# Side-chain chemistry of a minibinder against a DUF4136 protein

The site on this DUF4136 domain-containing protein from Rhodospirillales posed a mixed chemical problem. Small polar serines lay among aromatic and aliphatic side chains on a helix, flanked by prolines and by charges of both signs. A binder had to cover the nonpolar surface while finding partners for the polar groups beside it.

Target sequence: MIKRFLSLGAAALATLVSGCGDGPSTVPGTYRSPATWSSFIYATSSGPLLLDLRGDPFGGGAATLARAVSTAVAGAVPGRPFQVTLDPASAAQAKYRIVMILGAAAGADERAACAGGAKGGSAPVGQGRLEVVASFCEGDAPLSSSRGWVARLDGPDDRRFGLLIGQLARDLIGQPP

Starting binder, 76 residues: LREEFREFRRELNRLYDMQQRFYREMAQKFRRFVRNGGRDEREYRRIVRDFRQFRRAFRRQLRELYRDFLRRLRAA

Backbone model:
């Protein structure tokens, strides 16, 4: 029934409190592969990690959005600096990637994100609520997942957007062992 | 009982397959480092850091997989 929520940790309580405001707020998925951290080390040891970014929640151009998300992801894991690319040909290990579905529908599924079936929103959210589903994928299979939301953003450079994306990335990769 | 063992074996194989891929990659990086004169101190530190972080992660993940398997056997 309750996946990660039965941990009775701060994540469950933070989710409940954040659900009443503008966020940002995230809920990590309950499944986490035992190989998640070692896969991340492998995927980032010889070059950038692939980011598969879907959706256009601000309407302000793909380059600005890509820069904001990439900056937030690359800064998310203390103690292990890494680079991000949106170009599969530039990725060190393109089989391993973070997928971010911006403007995810309520029923969006992290498995569909890794398999390529999940779509991001095509219309700007304006002052509304942005939903994001995130997965760290090995091919078509999720290693980890998280989802989150934030409302009333002023654009991709809004600090709260960066905080949401950074927290999603931390949820996916986890703490260094 | 048979299903729990199959799941354990599958996850164990996944961990060791990742270790093999990682060590193969690090061996290639180390060979390039030597071929380039062995003087790039930044690259040497990156290789050592990656080995240390991977080894620590792998040991923890393997220990937790084993403990989880034993826990399931007691419950079955």
């Amino acid at each position: 029934m309750i996946k990660r929520f039965l941990s009775l940790g701060a994540a469950a309580l933070a989710t409940l409190v954040s659900g009443c405001g503008d966020g940002p707020s995230t809920v990590p998925g309950t499944y986490r592969s035992p190989a998640t951290w070692s896969s991340f080390i492998y995927a980032t040891s010889s070059g950038p990690l692939l980011l598969d970014l879907r959706g256009d929640p601000f309407g302000g151009g793909a380059a600005t959005l890509a820069r904001a998300v990439s900056t937030a992801v690359a800064g998310a894991v203390p103690g292990r600096p890494f680079q991000v690319t949106l170009d599969p040909a530039s990725a060190a290990q393109a089989k391993y990637r973070i997928v971010m579905i911006l403007g995810a529908a309520a029923g969006a599924d992290e498995r569909a994100a890794c398999a390529g079936g999940a779509k991001g929103g095509s219309a700007p959210v304006g002052q509304g609520r942005l939903e994001v589903v995130a997965s760290f994928c090995e091919g078509d299979a999720p290693l980890s997942s998280s989802r989150g939301w934030v409302a009333r953003l002023d654009g991709p450079d809004d600090r709260r957007f960066g905080l949401l994306i950074g927290q999603l990335a931390r949820d996916l990769i986890g703490q260094p062992p | 009982l048979r299903e729990e063992f199959r799941e354990f074996r599958r996850e164990l194989n996944r961990l060791y397959d990742m270790q093999q891929r990682f060590y193969r990659e690090m061996a290639q990086k180390f060979r390039r480092f030597v071929r380039n004169g062995g003087r790039d101190e930044r690259e040497y530190r990156r290789i050592v850091r990656d080995f240390r972080q991977f080894r620590r992660a792998f040991r923890r993940q393997l220990r937790e997989l084993y403990r989880d398997f034993l826990r399931r056997l007691r419950a079955a």

All structures and changes in binding described here came from computation, with nothing measured at the bench.

Two binder helices met the target's helix from Thr36 to Ser45. Helix 1 also reached the target's Tyr96 and Glu138, and helix 2 its Arg80 and Pro177. Each variant was made from, and compared with, the best design so far, called the baseline.

## The central helix and its charged flanks

The first variant swapped methionine 18 to tyrosine and arginine 56 to tyrosine, and predicted affinity decreased sharply. On binder helix 1, Met18 had nestled among the target's Ser38, Ser39, Tyr42 and Tyr96, while Arg56 on helix 2 had rested against the target's Pro177. The variant could not be placed reliably. A rigid ring may have crowded position 18, but the two effects could not be separated.

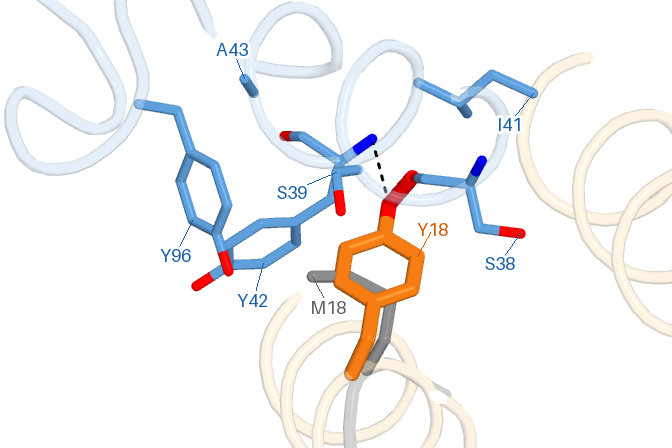
Methionine 18 to tyrosine, with the old side chain gray, the new one orange, and target residues including Ser38, Tyr42 and Tyr96 blue. Each close-up shows one of several predicted models, with close polar atoms joined by dashes; the text goes by what most predictions agree on, which may be fewer bonds.

Arginine 21 to aspartate with aspartate 50 to glutamate was strongly disfavored by the calculation. The binder's Arg21 had lain against the target's Tyr42, hydrogen-bonded to Tyr96 and formed a salt bridge with Glu138. The binder's Asp50 had touched the target's Ser45 and paired with Arg80. No dependable bound structure emerged, though an acid at position 21 would plausibly repel Glu138.

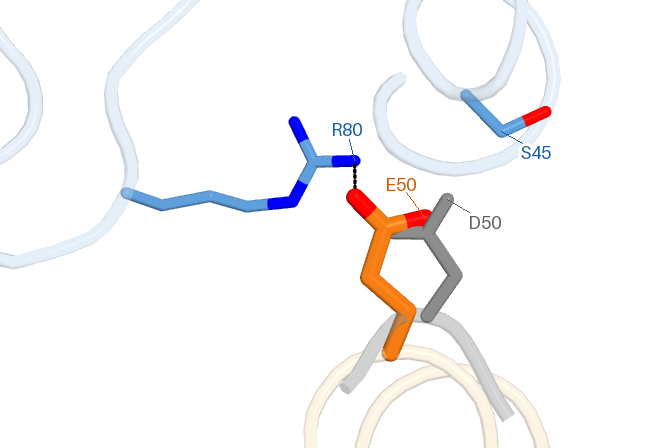
Aspartate 50 to glutamate beside target Ser45 and Arg80.

With arginine 21 to phenylalanine and arginine 60 to aspartate, computed binding went down steeply, leaving the binder's position uncertain. Phenylalanine removed a positive charge near the target's Lys95 but could not replace arginine's polar bonds. Aspartate lacked the long chain that the binder's Arg60 had laid against the target's Pro177. Either loss could have mattered.

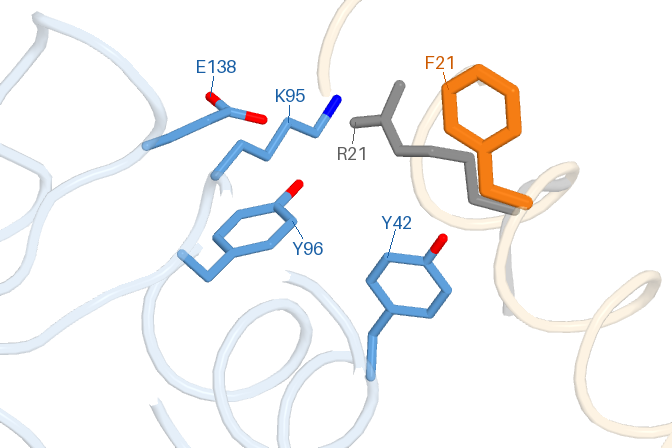
Arginine 21 to phenylalanine among target Tyr42, Lys95, Tyr96 and Glu138.

## The bordering loops

The modelled interface deteriorated on swapping glutamate 25 to threonine. Glu25, on binder helix 1, had leaned on the target's Tyr42 and hydrogen-bonded to Ser46. Threonine only grazed that surface, apparently too short to reach it properly. A new contact between binder Leu65 and target Pro34 did not compensate.

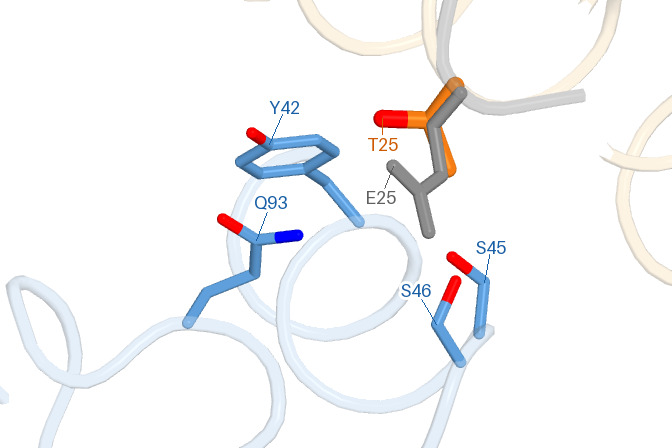
Glutamate 25 to threonine near target Tyr42, Ser45 and Ser46.

Lysine 29 to glutamine with glutamine 61 to tyrosine was predicted to destabilize the complex. The binder's Gln29 preserved lysine's hydrogen bond to the target's Ser45 backbone. On helix 2, Tyr61 still covered the target's Pro34 and Ala35 but lost glutamine's hydrogen bonds to Ser38 and the Pro34 backbone. Helix 1 also shed contacts while helix 2 gained others. Position 61 seemed the likelier cause, although it was not isolated.

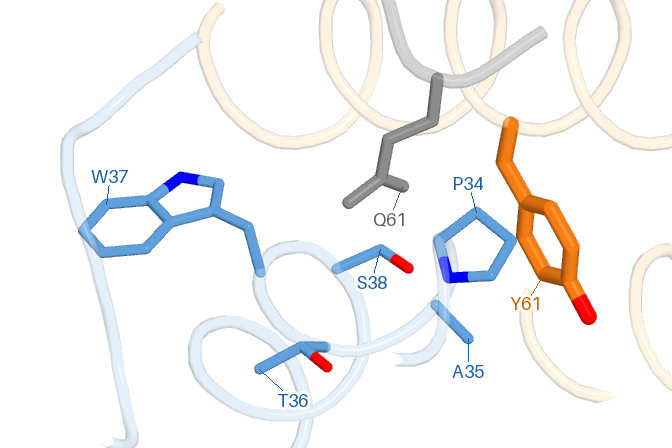
Glutamine 61 to tyrosine beside target Pro34, Ala35 and Ser38.

Swapping glutamate 11 to phenylalanine and arginine 14 to methionine greatly decreased predicted affinity. Early in helix 1, Glu11 had touched the target's Pro34, and Arg14 had formed a salt bridge with the target's Glu138. Losing that charge pair was a plausible cost, but there was no trustworthy arrangement to inspect.

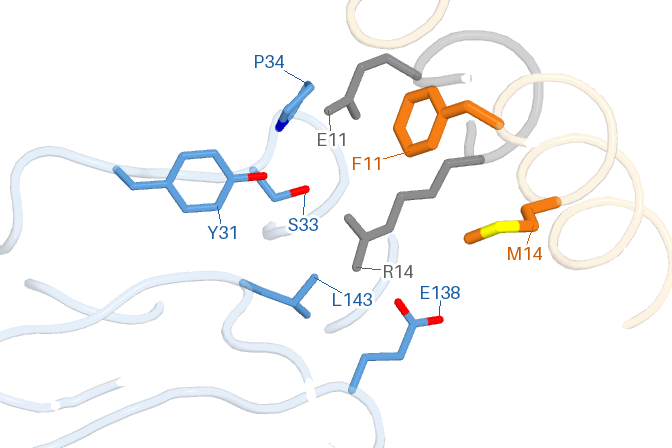
Glutamate 11 to phenylalanine and arginine 14 to methionine near target Tyr31, Pro34 and Glu138.

Computed binding went down with arginine 60 to leucine. Both side chains lay against the target's Pro177, and the binder's Arg56 even gained a hydrogen bond to that proline's backbone. The contacts did not explain the decline.

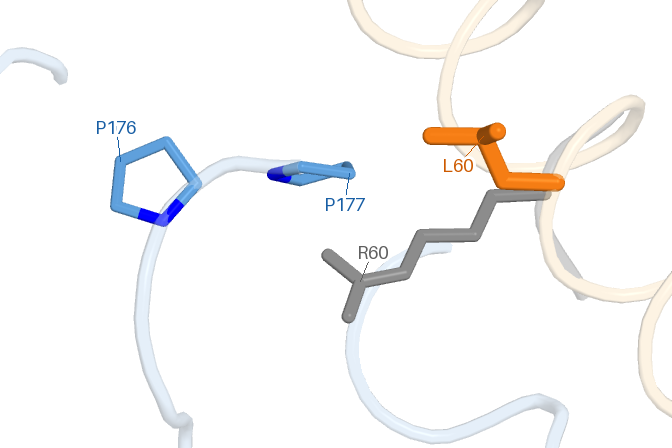
Arginine 60 to leucine beside target Pro176 and Pro177.

Arginine 49 to tryptophan with glutamine 61 to tyrosine left predicted affinity about the same, and neither swap was kept. The binder's Arg49 had held a like charge near the target's Arg80, whereas tryptophan settled against Arg80 and Trp37. The binder's Tyr61 again lacked glutamine's hydrogen bonds. The binder shifted, so that its Glu25 bonded to the target's Ser45 and Gln93, while its Arg46 brought another positive charge near Arg80. Gains and losses may have cancelled.

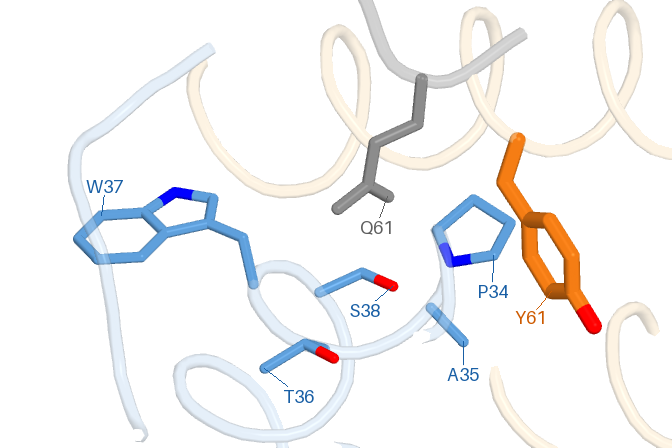
Glutamine 61 to tyrosine along the target stretch from Pro34 to Ser38.

The calculation heavily disfavored glutamine 61 to lysine and gave no clear binding arrangement. Glutamine's amide can both donate and accept hydrogen bonds, whereas lysine's charged tip only donates. A positive charge may also have been unwelcome near the target's Ser38, where backbone NH groups are likely exposed at the start of the helix.

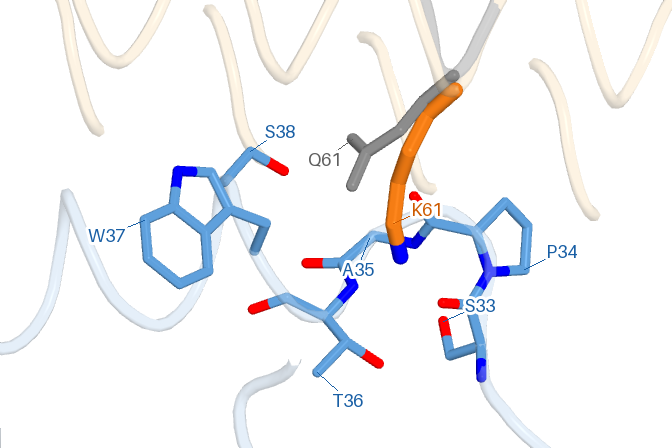
Glutamine 61 to lysine, overlaid on the baseline's pose, near target Pro34, Ala35 and Ser38.

## The surface from Ser38 to Arg80 on the target

On its own, aspartate 50 to glutamate was predicted to destabilize the complex severely. The swap kept the charge that had paired with the target's Arg80 and added only a methylene group, yet the binder could no longer be positioned with confidence. The extra reach may have fitted poorly in this particular baseline.

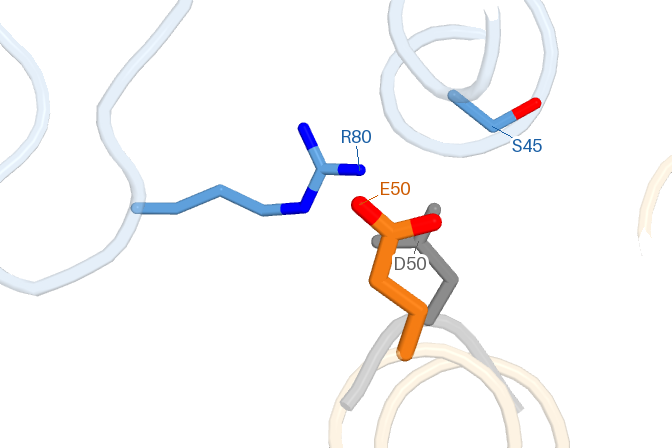
Aspartate 50 to glutamate with target Ser45 and Arg80.

For methionine 18 to phenylalanine with aspartate 50 to tryptophan, the modelled interface deteriorated drastically. Both swaps put large rings where slimmer side chains had met the target's helix, and tryptophan could not form a salt bridge with the target's Arg80. Without a reliable structure, crowding and charge loss both remained possible causes.

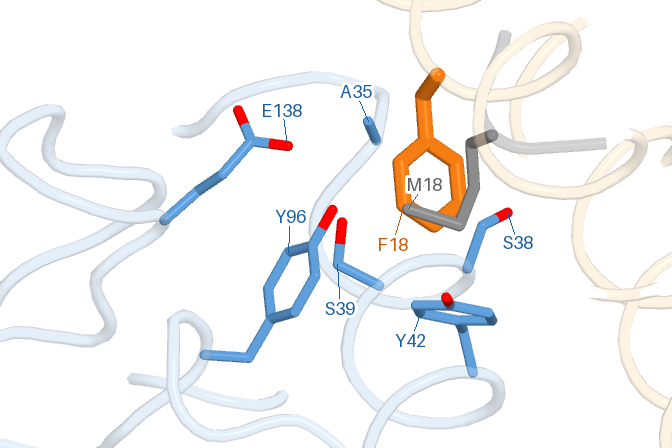
Methionine 18 to phenylalanine among target Ser38, Ser39, Tyr42 and Tyr96.

Phenylalanine 54 to glutamine sent computed binding far down. The ring, on helix 2, had covered the target's Ser38 and Ile41, and the variant found no well-defined placement. A flexible polar amide was probably a poor substitute for that hydrophobic cover.

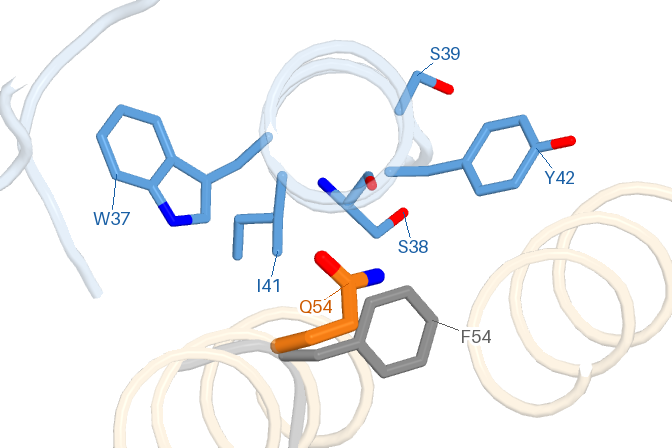
Phenylalanine 54 to glutamine, overlaid on the baseline's pose, near target Ser38 and Ile41.

Predicted affinity fell a long way with glutamine 53 to valine and alanine 57 to valine. The binder's Gln53 had hydrogen-bonded to the target's Arg80 and Gly79 backbone, and its Ala57 had fitted against the target's Trp37 and Pro177. Valine could not supply those bonds and may have been too wide at position 57, though the bound geometry was unresolved.

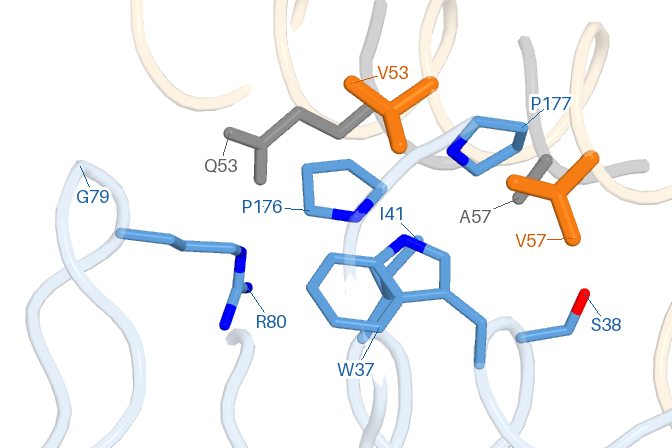
Glutamine 53 to valine and alanine 57 to valine near target Trp37, Gly79, Arg80 and Pro177.

Methionine 18 to valine was strongly favored by the calculation, and this variant became the baseline. Valine kept contact with the target's Ser38, Ser39 and Tyr42 but no longer reached Tyr96. Nearby, binder Glu11 gained packing against target Ser33, as did binder Arg14 against target Glu138. A compact hydrophobic side chain may have let helix 1 seat more snugly, consistent with the poor showing of both variants that had a ring here.

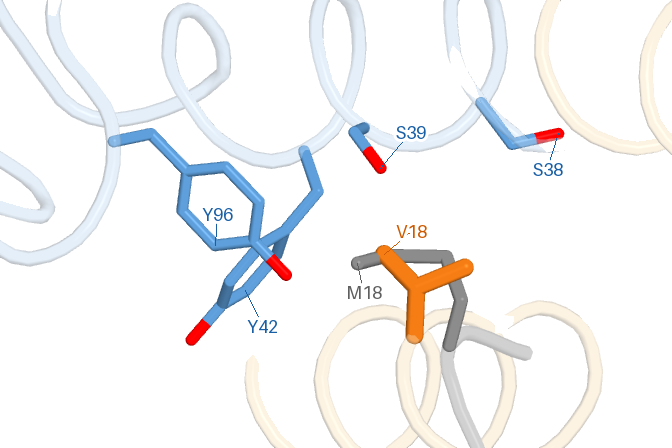
Methionine 18 to valine among target Ser38, Ser39, Tyr42 and Tyr96.

On the Val18 baseline, phenylalanine 22 to isoleucine with glutamate 25 to histidine was predicted to destabilize the complex greatly. The binder's Phe22 had covered the target's Ile41 and Tyr42, and its Glu25 had hydrogen-bonded to the target's Ser46. No convincing docking remained, perhaps for want of the broad ring, the carboxylate or both.

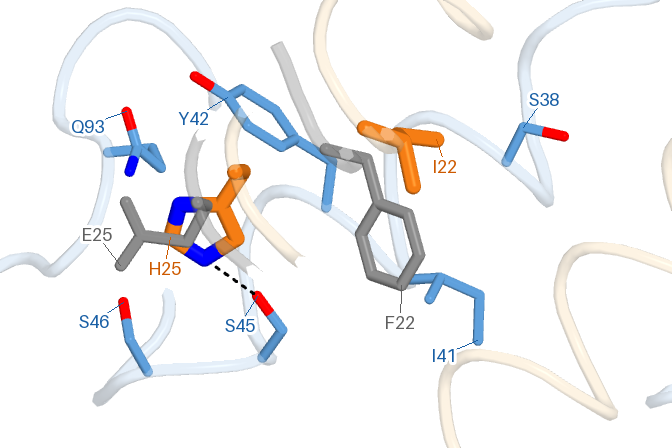
Phenylalanine 22 to isoleucine and glutamate 25 to histidine near target Ile41, Tyr42 and Ser46.

Computed binding was essentially unchanged by methionine 26 to asparagine, which was not carried forward. Methionine had only brushed the target's Ser45, and asparagine made no persistent contact, suggesting a peripheral position. The binder's Val18 lost touch with the target's Ser39 at no evident cost.

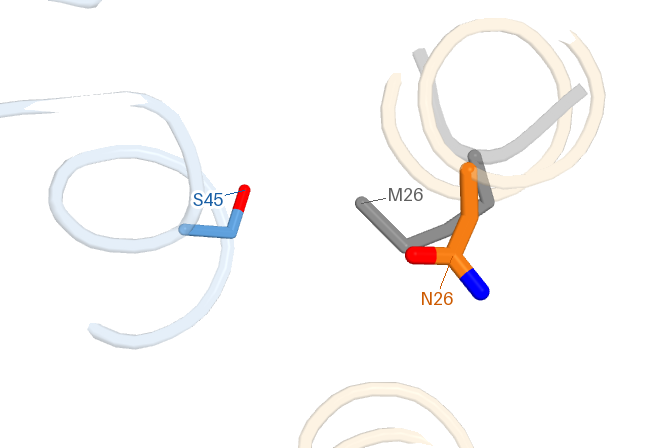
Methionine 26 to asparagine near target Ser45.

## The two ends of the target helix

Aspartate 50 to glutamate with glutamine 61 to aspartate increased predicted affinity, and both swaps joined Val18 in the baseline. The binder's Glu50 retained the contact with target Ser45 and the salt bridge to Arg80. The binder's Asp61 still touched target Pro34 and bonded to Ser38, but its backbone partner was now Ser38 rather than Pro34, as might suit a carboxylate at the start of a helix. Binder Lys29 and Arg60 gained hydrogen bonds to target Ser46 and the Gln175 backbone, respectively, and binder Arg49 no longer sat close to Arg80.

Glu50 alone had been strongly disfavored in the starting design, so its effect apparently depended on Val18, Asp61 or both. Neither new swap could be credited separately.

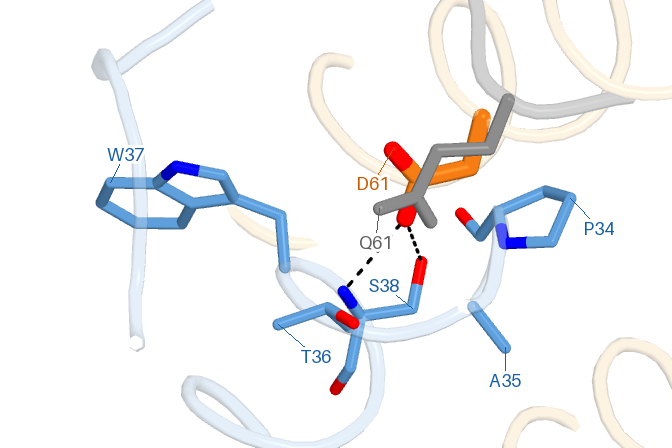
Glutamine 61 to aspartate beside target Pro34, Trp37 and Ser38.

Glutamate 50 to tryptophan made the modelled interface deteriorate, so glutamate stayed. The ring still touched the target's Ser45, but the salt bridge to Arg80 was gone, suggesting that bulk could not replace charge pairing here.

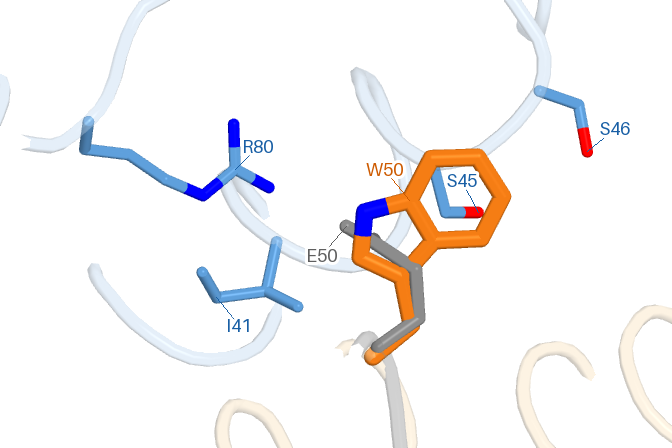
Glutamate 50 to tryptophan near target Ile41, Ser45 and Arg80.

## The interface as a whole

The best design carried methionine 18 to valine, aspartate 50 to glutamate and glutamine 61 to aspartate. The calculation favored it far above the start and modelled its interface with confidence.

Final sequence: LREEFREFRRELNRLYDVQQRFYREMAQKFRRFVRNGGRDEREYRRIVREFRQFRRAFRRDLRELYRDFLRRLRAA

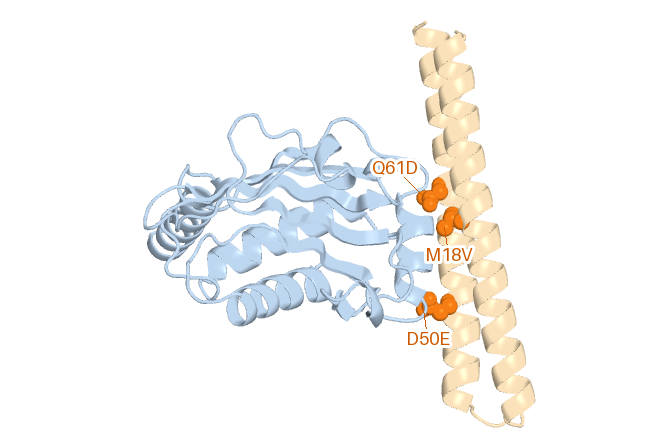
The final complex, with the target pale blue, the binder pale orange and side chains that differ from the start as orange spheres.

The predictions favored hydrophobic cover over the target's central helix, supplied by the binder's compact Val18 and the rings of Phe22 and Phe54. Single swaps supported this at positions 18 and 54, whereas Phe22 was changed only in a pair.

Around that core, they favored matched polar groups. The binder's Arg14 and Arg21 paired with target Glu138, its Glu25 and Lys29 reached target Ser46, and its Arg56 and Arg60 lay along target Pro177. The target's Arg80 was met by Gln53 and an acid at position 50, whose tolerated length depended on the rest of the binder. Position 61 appeared to suit a modestly sized hydrogen-bond acceptor for target Ser38, with aspartate doing best in the company of Val18 and Glu50.

The calculations argued against threonine at 25, glutamine at 54, leucine at 60, lysine at 61 and trading the acid at 50 for a ring. Paired swaps also cautioned, less directly, against aromatic bulk at 18 and against removing the arginines that faced the target's Glu138.